User: What surface does this nanobody cover on its target, the secretion system C-terminal sorting domain-containing protein from Flavipsychrobacter stenotrophus?

Target: MNDVTIIPNPAHNIISVQVTNSNTNGTVELINTIGQLVGKQAISSGTTSMDISALPTGLYIAVVHVNGAMVVKKVQKL

Starting nanobody: QVQLVETGGGLVQPGGSLRLSCTASGFSGRIVFATWYRQAPGKQRELVAVIIRGRGSRNYTDSVRGRFTISRDNTKNMVYLQMNSLKPEDTAVYYCNVDLGDSWGQGTQVTVSS

Backbone model:
């Protein structure tokens, strides 16, 4: 089971996506509440960062694909 | 108090299809996103599909992509999971959830067996 953590949350400018797994690459997609893709970042094992400074304040949904599994997290942008 | 009721499960042969339904009630406002999870005996609950808005982004775990379709009807607060080409590995109790809330229904059993 992949352990995915997104910090900080709430976030101002940068979120870190932490995945503890060395097997495969993955992706994180950031989607707003009307279903639009607003950010996409490749993930390798460990921590990857996503710059969200240009996004409006509000709620976002992070969809993380890694090792064939999917994890969804809420992200609050300040 | 949010209430979730899953229906549509059953016993089906490999290669068959089922359509699951989820009725969400007891909340105010619009559902932002909806999810289906499943839990097989002796395993942890796993995320299967997510939909954000009715015609927005749909995402699936690799094991079901191309076979399952999540959809929703906001006018009826309904969430659906169309499951095609079912395999024994899909045997599980299926649960819906809305907006990653703390409320869970009893789930609906899907059994794929010859």
């Amino acid at each position: 089971m992949n352990d995915v953590t997104i910090i900080p949350n709430p976030a101002h400018n940068i979120i870190s996506v932490q995945v503890t797994n060395s097997n495969t690459n993955g992706t994180v997609e950031l989607i707003n509440t009307i279903g639009q893709l607003v950010g996409k970042q490749a993930i390798s094992s460990g921590t990857t960062s996503m710059d969200i400074s240009a996004l409006p304040t509000g709620l976002y949904i992070a969809v993380v694909h890694v090792n064939g599994a999917m994890v969804v997290k809420k992200v609050q942008k300040l | 108090q949010v209430q979730l009721v899953e229906t549509g499960g059953g016993l089906v042969q490999p290669g068959g299809s089922l359509r699951l339904s989820c009725t969400a009630s007891g909340f105010s406002g619009r559902i932002v996103f909806a999810t289906w999870y499943r839990q097989a005996p002796g395993k942890q609950r796993e995320l299967v599909a997510v939909i954000i808005r009715g015609r927005g982004s749909r995402n699936y775990t690799d094991s079901v992509r191309g076979r399952f379709t999540i959809s929703r009807d906001n006018t009826k607060n309904m969430v659906y999971l169309q499951m095609n080409s079912l395999k024994p590995e899909d045997t599980a109790v299926y649960y819906c959830n809305v907006d990653l809330g703390d409320s869970w229904g009893q789930g609906t059993q899907v059994t794929v067996s010859s």

Model: It covers strands bearing target I31, I61, V63 and M70 through K74, plus the loop at T33 to G35. Numbering runs sequentially along each chain, with no antibody scheme. All structures and binding effects here are computed, not measured. Each variant makes replacements in the incumbent, the best binder so far.

User: Binder F33 contacts target I61, V72 and K74, while binder G56 grazes target G35. Is the F33Y, G56S variant going to bind worse?

Model: Yes, it is predicted to be far worse. Y33 keeps only target I61, and S56 has no stable contact. The added hydroxyl may suit this nonpolar patch poorly, though neither replacement is isolated.

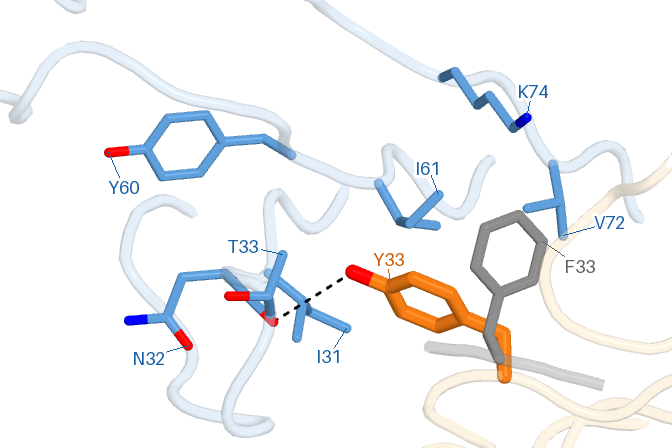
F33Y, with the old side chain gray, the new one orange, and target residues including I61, V72 and K74 blue. Each close-up shows one of several predicted models, with close polar atoms joined by dashes; the discussion ignores those that don't recur across predictions.

User: Binder R55 has no stable contact. How does R55S change affinity?

Model: It probably raises it, and this variant becomes the incumbent. S55 makes no lasting contact either. Binder Q44 now meets target M1, but the contacts do not clearly explain the predicted gain.

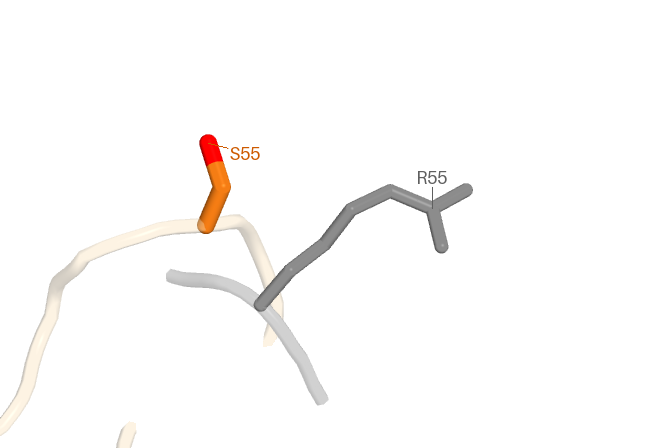
R55S, with no target residue near enough to draw.

User: Binder F33 rests on target I61, V72 and K74, binder N59 touches target V63, and binder D99 has a backbone hydrogen bond to target K74. Predict the consequence of F33D, N59I and D99F for engagement.

Model: Probably far weaker engagement. No reliable pose emerges, so the new contacts are unknown. Placing a charge against nonpolar residues at position 33 is one plausible cause.

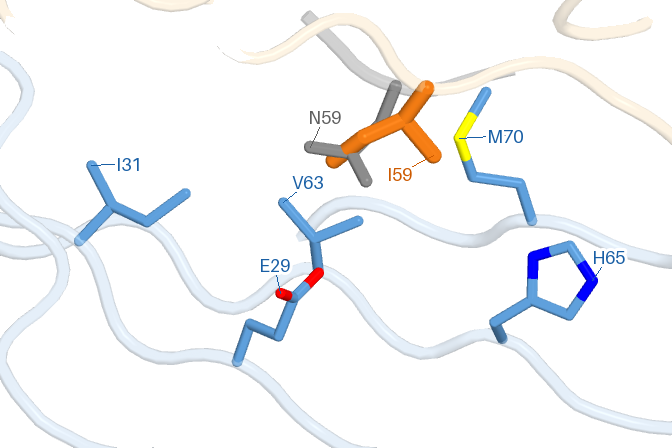
N59I near target E29, V63, H65 and M70.

User: Binder N59 lies against target V63. Is the variant with N59L alone a stronger binder?

Model: No, it is predicted to be much weaker. L59 touches target V63 and M70, but binder V50 loses target V72 and binder I52 loses target I61. Leucine may displace its neighbors from the surface.

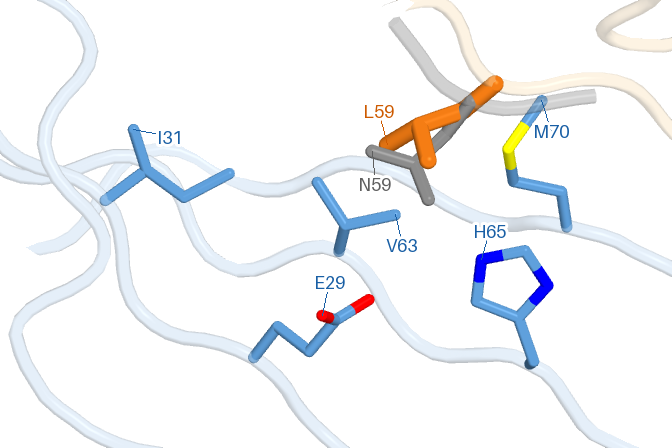
N59L near target V63, H65 and M70.

User: Binder R53 skims target T33, I34 and G35, and binder D99 has its backbone bond to target K74. Is the R53L, D99Y variant going to bind worse?

Model: Yes, far worse in the prediction. Neither new residue holds a contact, and binder F33 and I52 lose target K74 and I61, respectively. Removing the negative charge at 99 may contribute.

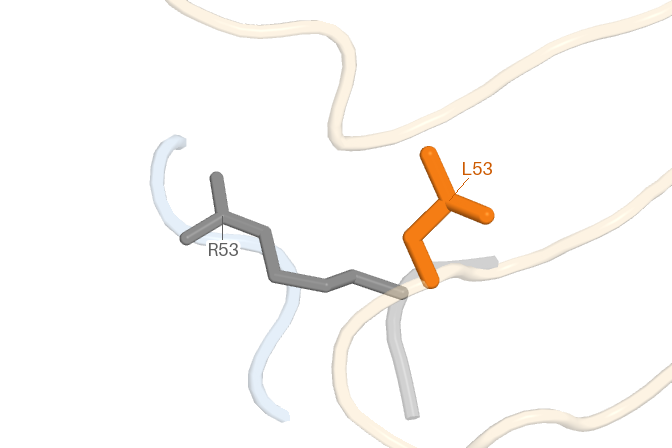
R53L, with the old binder overlaid on the new pose and no target residue in drawing range.

User: Binder R53 skims that loop, binder S57 touches target G35, and binder L100 spans target V72, K73 and K74. How do R53S, S57F and L100Y change affinity?

Model: They are predicted to lower it. S53 still skims the loop and F57 adds target E29 and I31, but Y100 keeps only target K74. Lost packing at 100 may outweigh the gains, which include new contacts for binder N59.

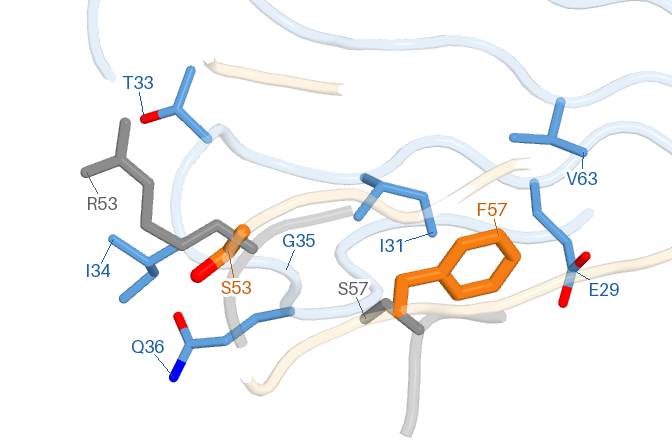
S57F and R53S near target E29, I31 and T33 to G35.

User: Binder D99 makes a backbone hydrogen bond to target K74. Predict the consequence of D99N alone.

Model: Probably far weaker engagement, although that bond survives. Asparagine has nearly the same shape but no charge, so longer-range attraction to target K73 and K74 may be what aspartate supplies.

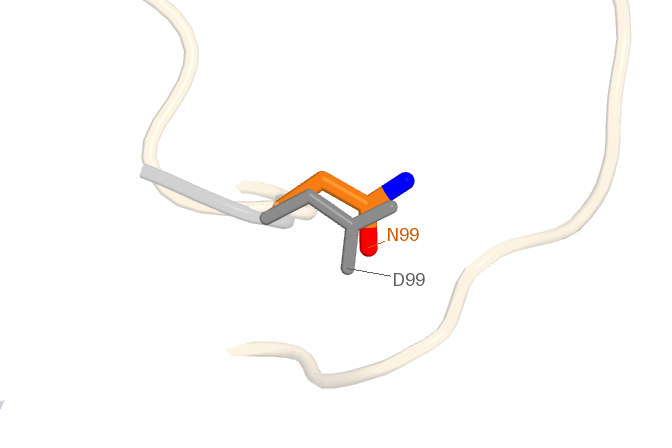
D99N, with no target residue near enough to draw.

User: Binder F33 covers target I61, V72 and K74, and binder I52 covers target I31, G35 and I61. Is the F33Y, I52T variant a stronger binder?

Model: No, it is expected to be far weaker. Y33 retains only target I61, and T52 merely brushes target I31 and G35. Both replacements add polarity, which probably erodes the hydrophobic center of the interface.

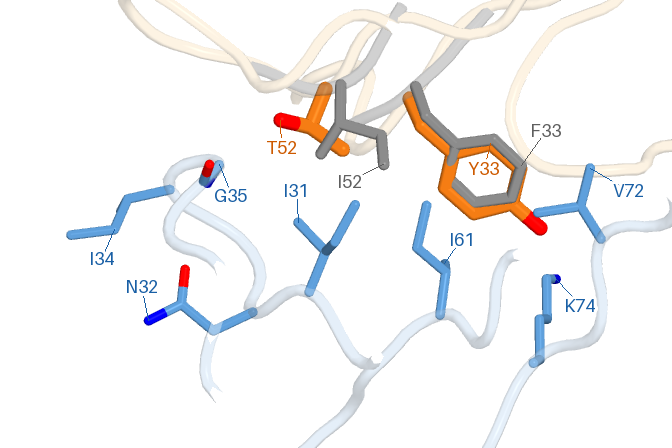
I52T and F33Y near target I31, G35, I61 and V72.

User: Binder I52 meets target I31, G35 and I61, binder G54 has no stable contact, and binder S57 touches target G35. Is the I52F, G54R, S57R variant going to bind worse?

Model: No, it is predicted to bind better, and these replacements join R55S in the incumbent. F52 adds target V63, R54 reaches target I34, and R57 lies on target I31 and L37. Binder S55 gains hydrogen bonds to the backbone of target I34 and G35, though binder F33 loses target K74. Larger side chains probably cover the surface more fully, but none earns the credit alone.

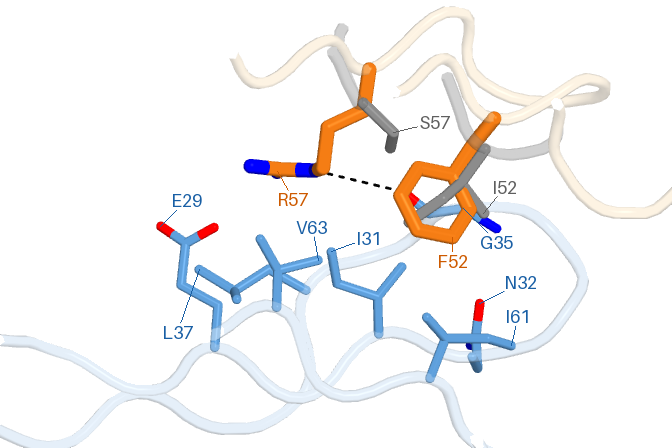
I52F and S57R near target I31, L37, I61 and V63.

User: Binder R57 lies on target I31 and L37, binder D99 bonds to target K74, and binder L100 spans target V72 to K74. How do R57L, D99N and L100Y change affinity?

Model: They are expected to lower it sharply. L57 only grazes target E29, N99 holds no contact, and Y100 touches target I61, V72 and K74. D99N is costly alone, so it likely contributes.

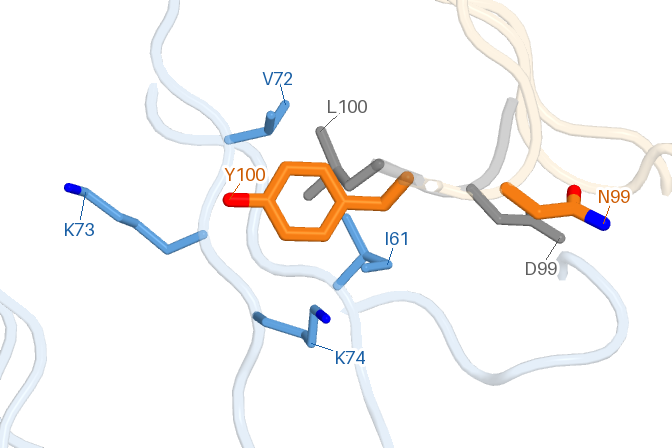
L100Y and D99N near target I61 and V72 to K74, with the old binder overlaid on the new pose.

User: With binder R57 on target I31 and L37, predict the consequence of R57D.

Model: Probably much weaker engagement. D57 only brushes target G35. Aspartate lacks arginine's long packing surface, and nearby target E29 may repel it.

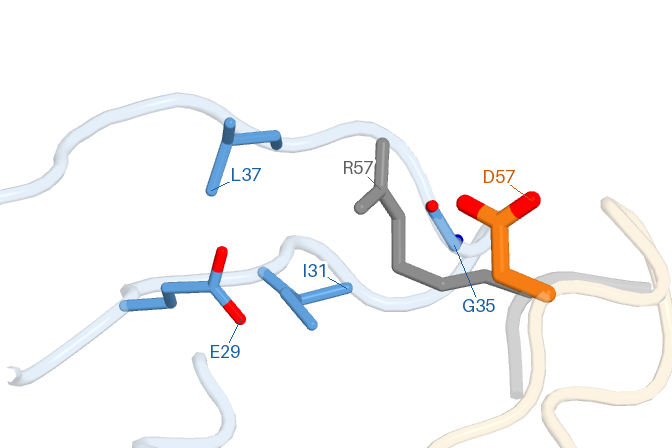
R57D near target E29, I31, G35 and L37.

User: Binder V32 touches target T33, and binder R54 touches target I34. Is the V32I, R54A variant a stronger binder?

Model: No, it is predicted to bind about as well, and the incumbent stays. Both contacts persist, suggesting that position 54 needs neither length nor charge to meet the loop.

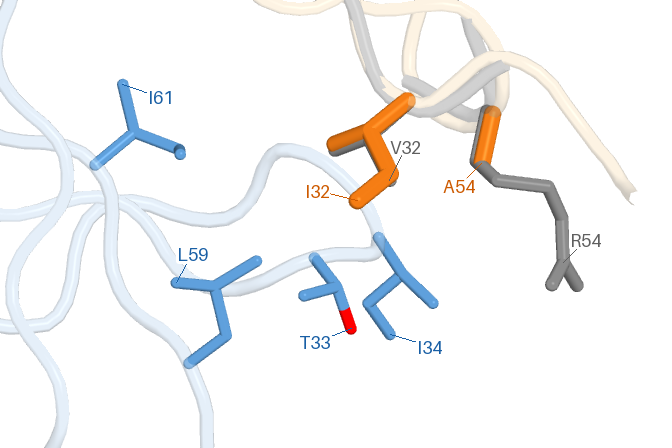
V32I and R54A near target T33, I34, L59 and I61.

User: Binder F33 touches target I61 and V72, binder D99 bonds to target K74, and binder L100 spans target V72 to K74. Is the F33I, D99S, L100E variant going to bind worse?

Model: Yes, worse as modelled. I33 keeps only target V72, and S99 grazes target K74. E100 forms a salt bridge with that lysine, which may partly offset the lost packing and aspartate charge.

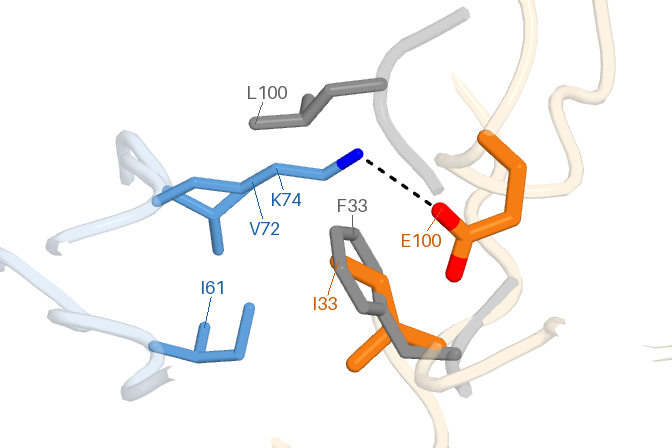
L100E and F33I near target I61, V72 and K74, with the old binder overlaid on the new pose.

User: Binder F52 covers target I31, G35, I61 and V63, binder R54 touches target I34, and binder S55 bonds to target I34 and G35. How do F52Y, R54V and S55N change affinity?

Model: They are predicted to lower it greatly. Y52 hydrogen-bonds to target E29 but leaves target G35 and I61, V54 shifts to target G35 and Q36, and N55 loses its hold. The binder loop seems to slip, with no single replacement clearly responsible.

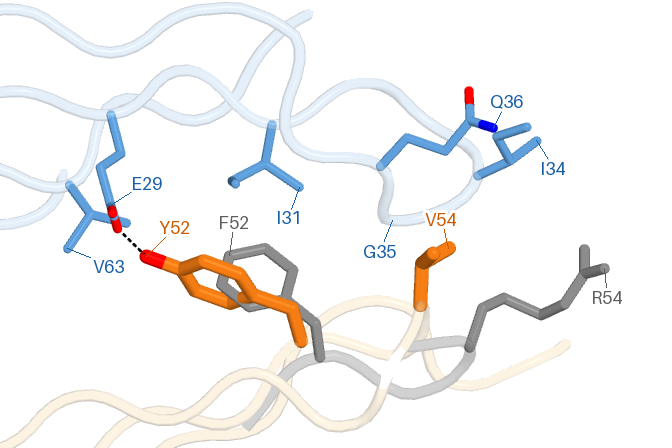
F52Y and R54V near target E29, I31, G35 and Q36, with the old binder overlaid on the new pose.

User: Binder R54 touches target I34. Predict the consequence of R54L.

Model: Probably little change in engagement, so the incumbent stays. L54 still meets target I34, consistent with a tolerant position.

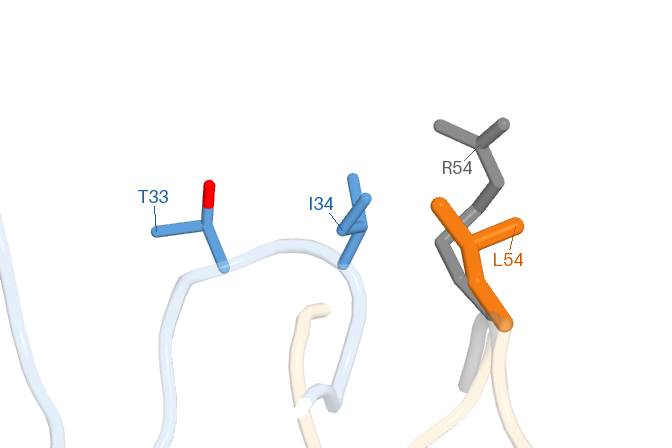
R54L near target T33 and I34.

User: Binder V32 touches target T33, and binder R53 now has no stable contact. Is the V32I, R53I variant a stronger binder?

Model: Yes, it is predicted to be stronger and becomes the incumbent. I32 still touches target T33 and I53 holds no contact, so the contacts leave the gain unexplained.

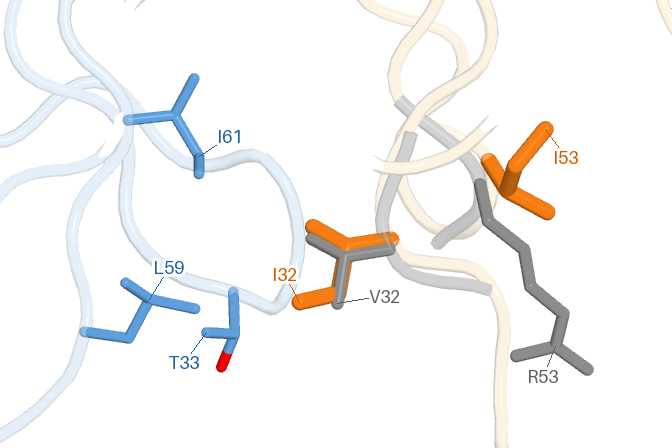
V32I and R53I with target T33, L59 and I61.

User: Binder V50 touches target M70, and binder F52 covers target I31, G35, I61 and V63. Is the V50I, F52Y variant going to bind worse?

Model: Yes, far worse by prediction. I50 keeps target M70, but binder Y52 and N59 both lose target V63. The hydroxyl may fit poorly, though crowding from I50 is also possible.

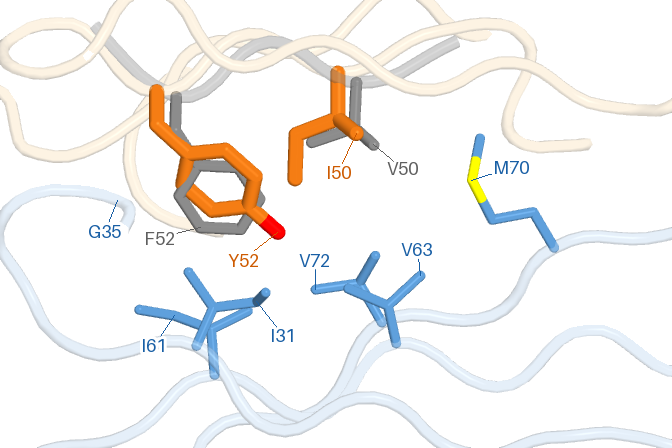
F52Y and V50I near target I31, I61, V63 and M70.

User: Binder N59 touches target V63 and M70, and binder L100 spans target V72 to K74. How do N59A and L100V change affinity?

Model: They are expected to leave it about unchanged and are not kept. Both smaller residues make only glancing contacts. A new salt bridge from binder R57 to target E29 may compensate.

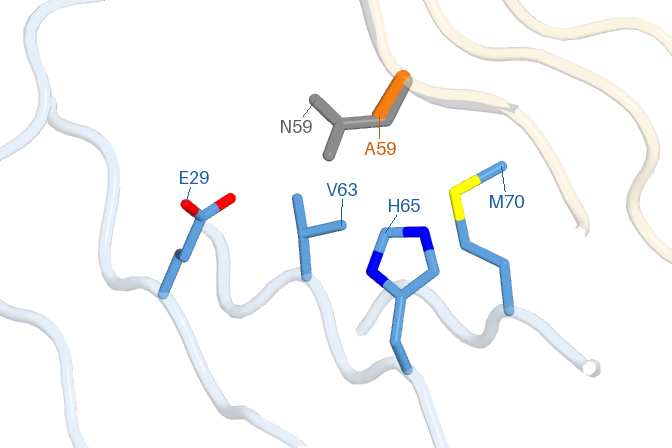
N59A near target E29, V63, H65 and M70.

User: Which design is best overall?

Model: The incumbent carrying V32I, I52F, R53I, G54R, R55S and S57R. It is predicted to bind far better than the start, with a confidently modelled interface.

Final sequence: QVQLVETGGGLVQPGGSLRLSCTASGFSGRIIFATWYRQAPGKQRELVAVIFIRSGRRNYTDSVRGRFTISRDNTKNMVYLQMNSLKPEDTAVYYCNVDLGDSWGQGTQVTVSS

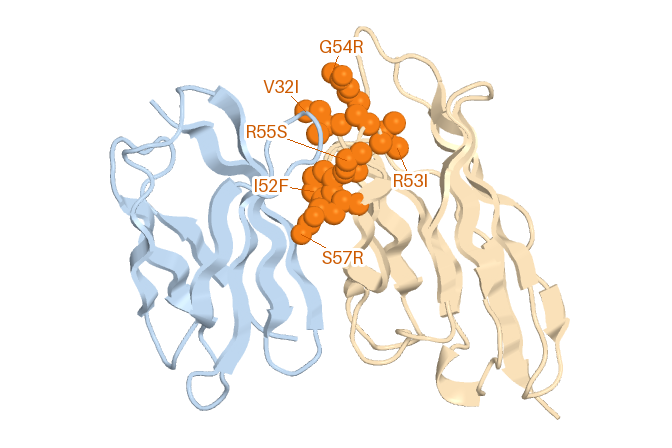
The final complex, with the target pale blue, the binder pale orange and the changed side chains as orange spheres.

User: What does this target want from a binder?

Model: The predictions favor a hydrophobic center, with binder F33 and F52 over target I31, I61, V63 and V72, flanked by binder L47, V50 and L100 along target M70 to K74. Around it they favor a small serine at 55 beside target G35, a long arginine at 57 across target I31 and L37, and a negative aspartate at 99. Binder T61 and D62 add hydrogen bonds to target G68, while binder position 54 tolerates arginine, alanine or leucine.

They disfavor aspartate at 57, leucine at 59 and loss of the charge at 99. Polar replacements at 33 and 52, even tyrosine, also look unfavorable, although these appear only alongside other changes.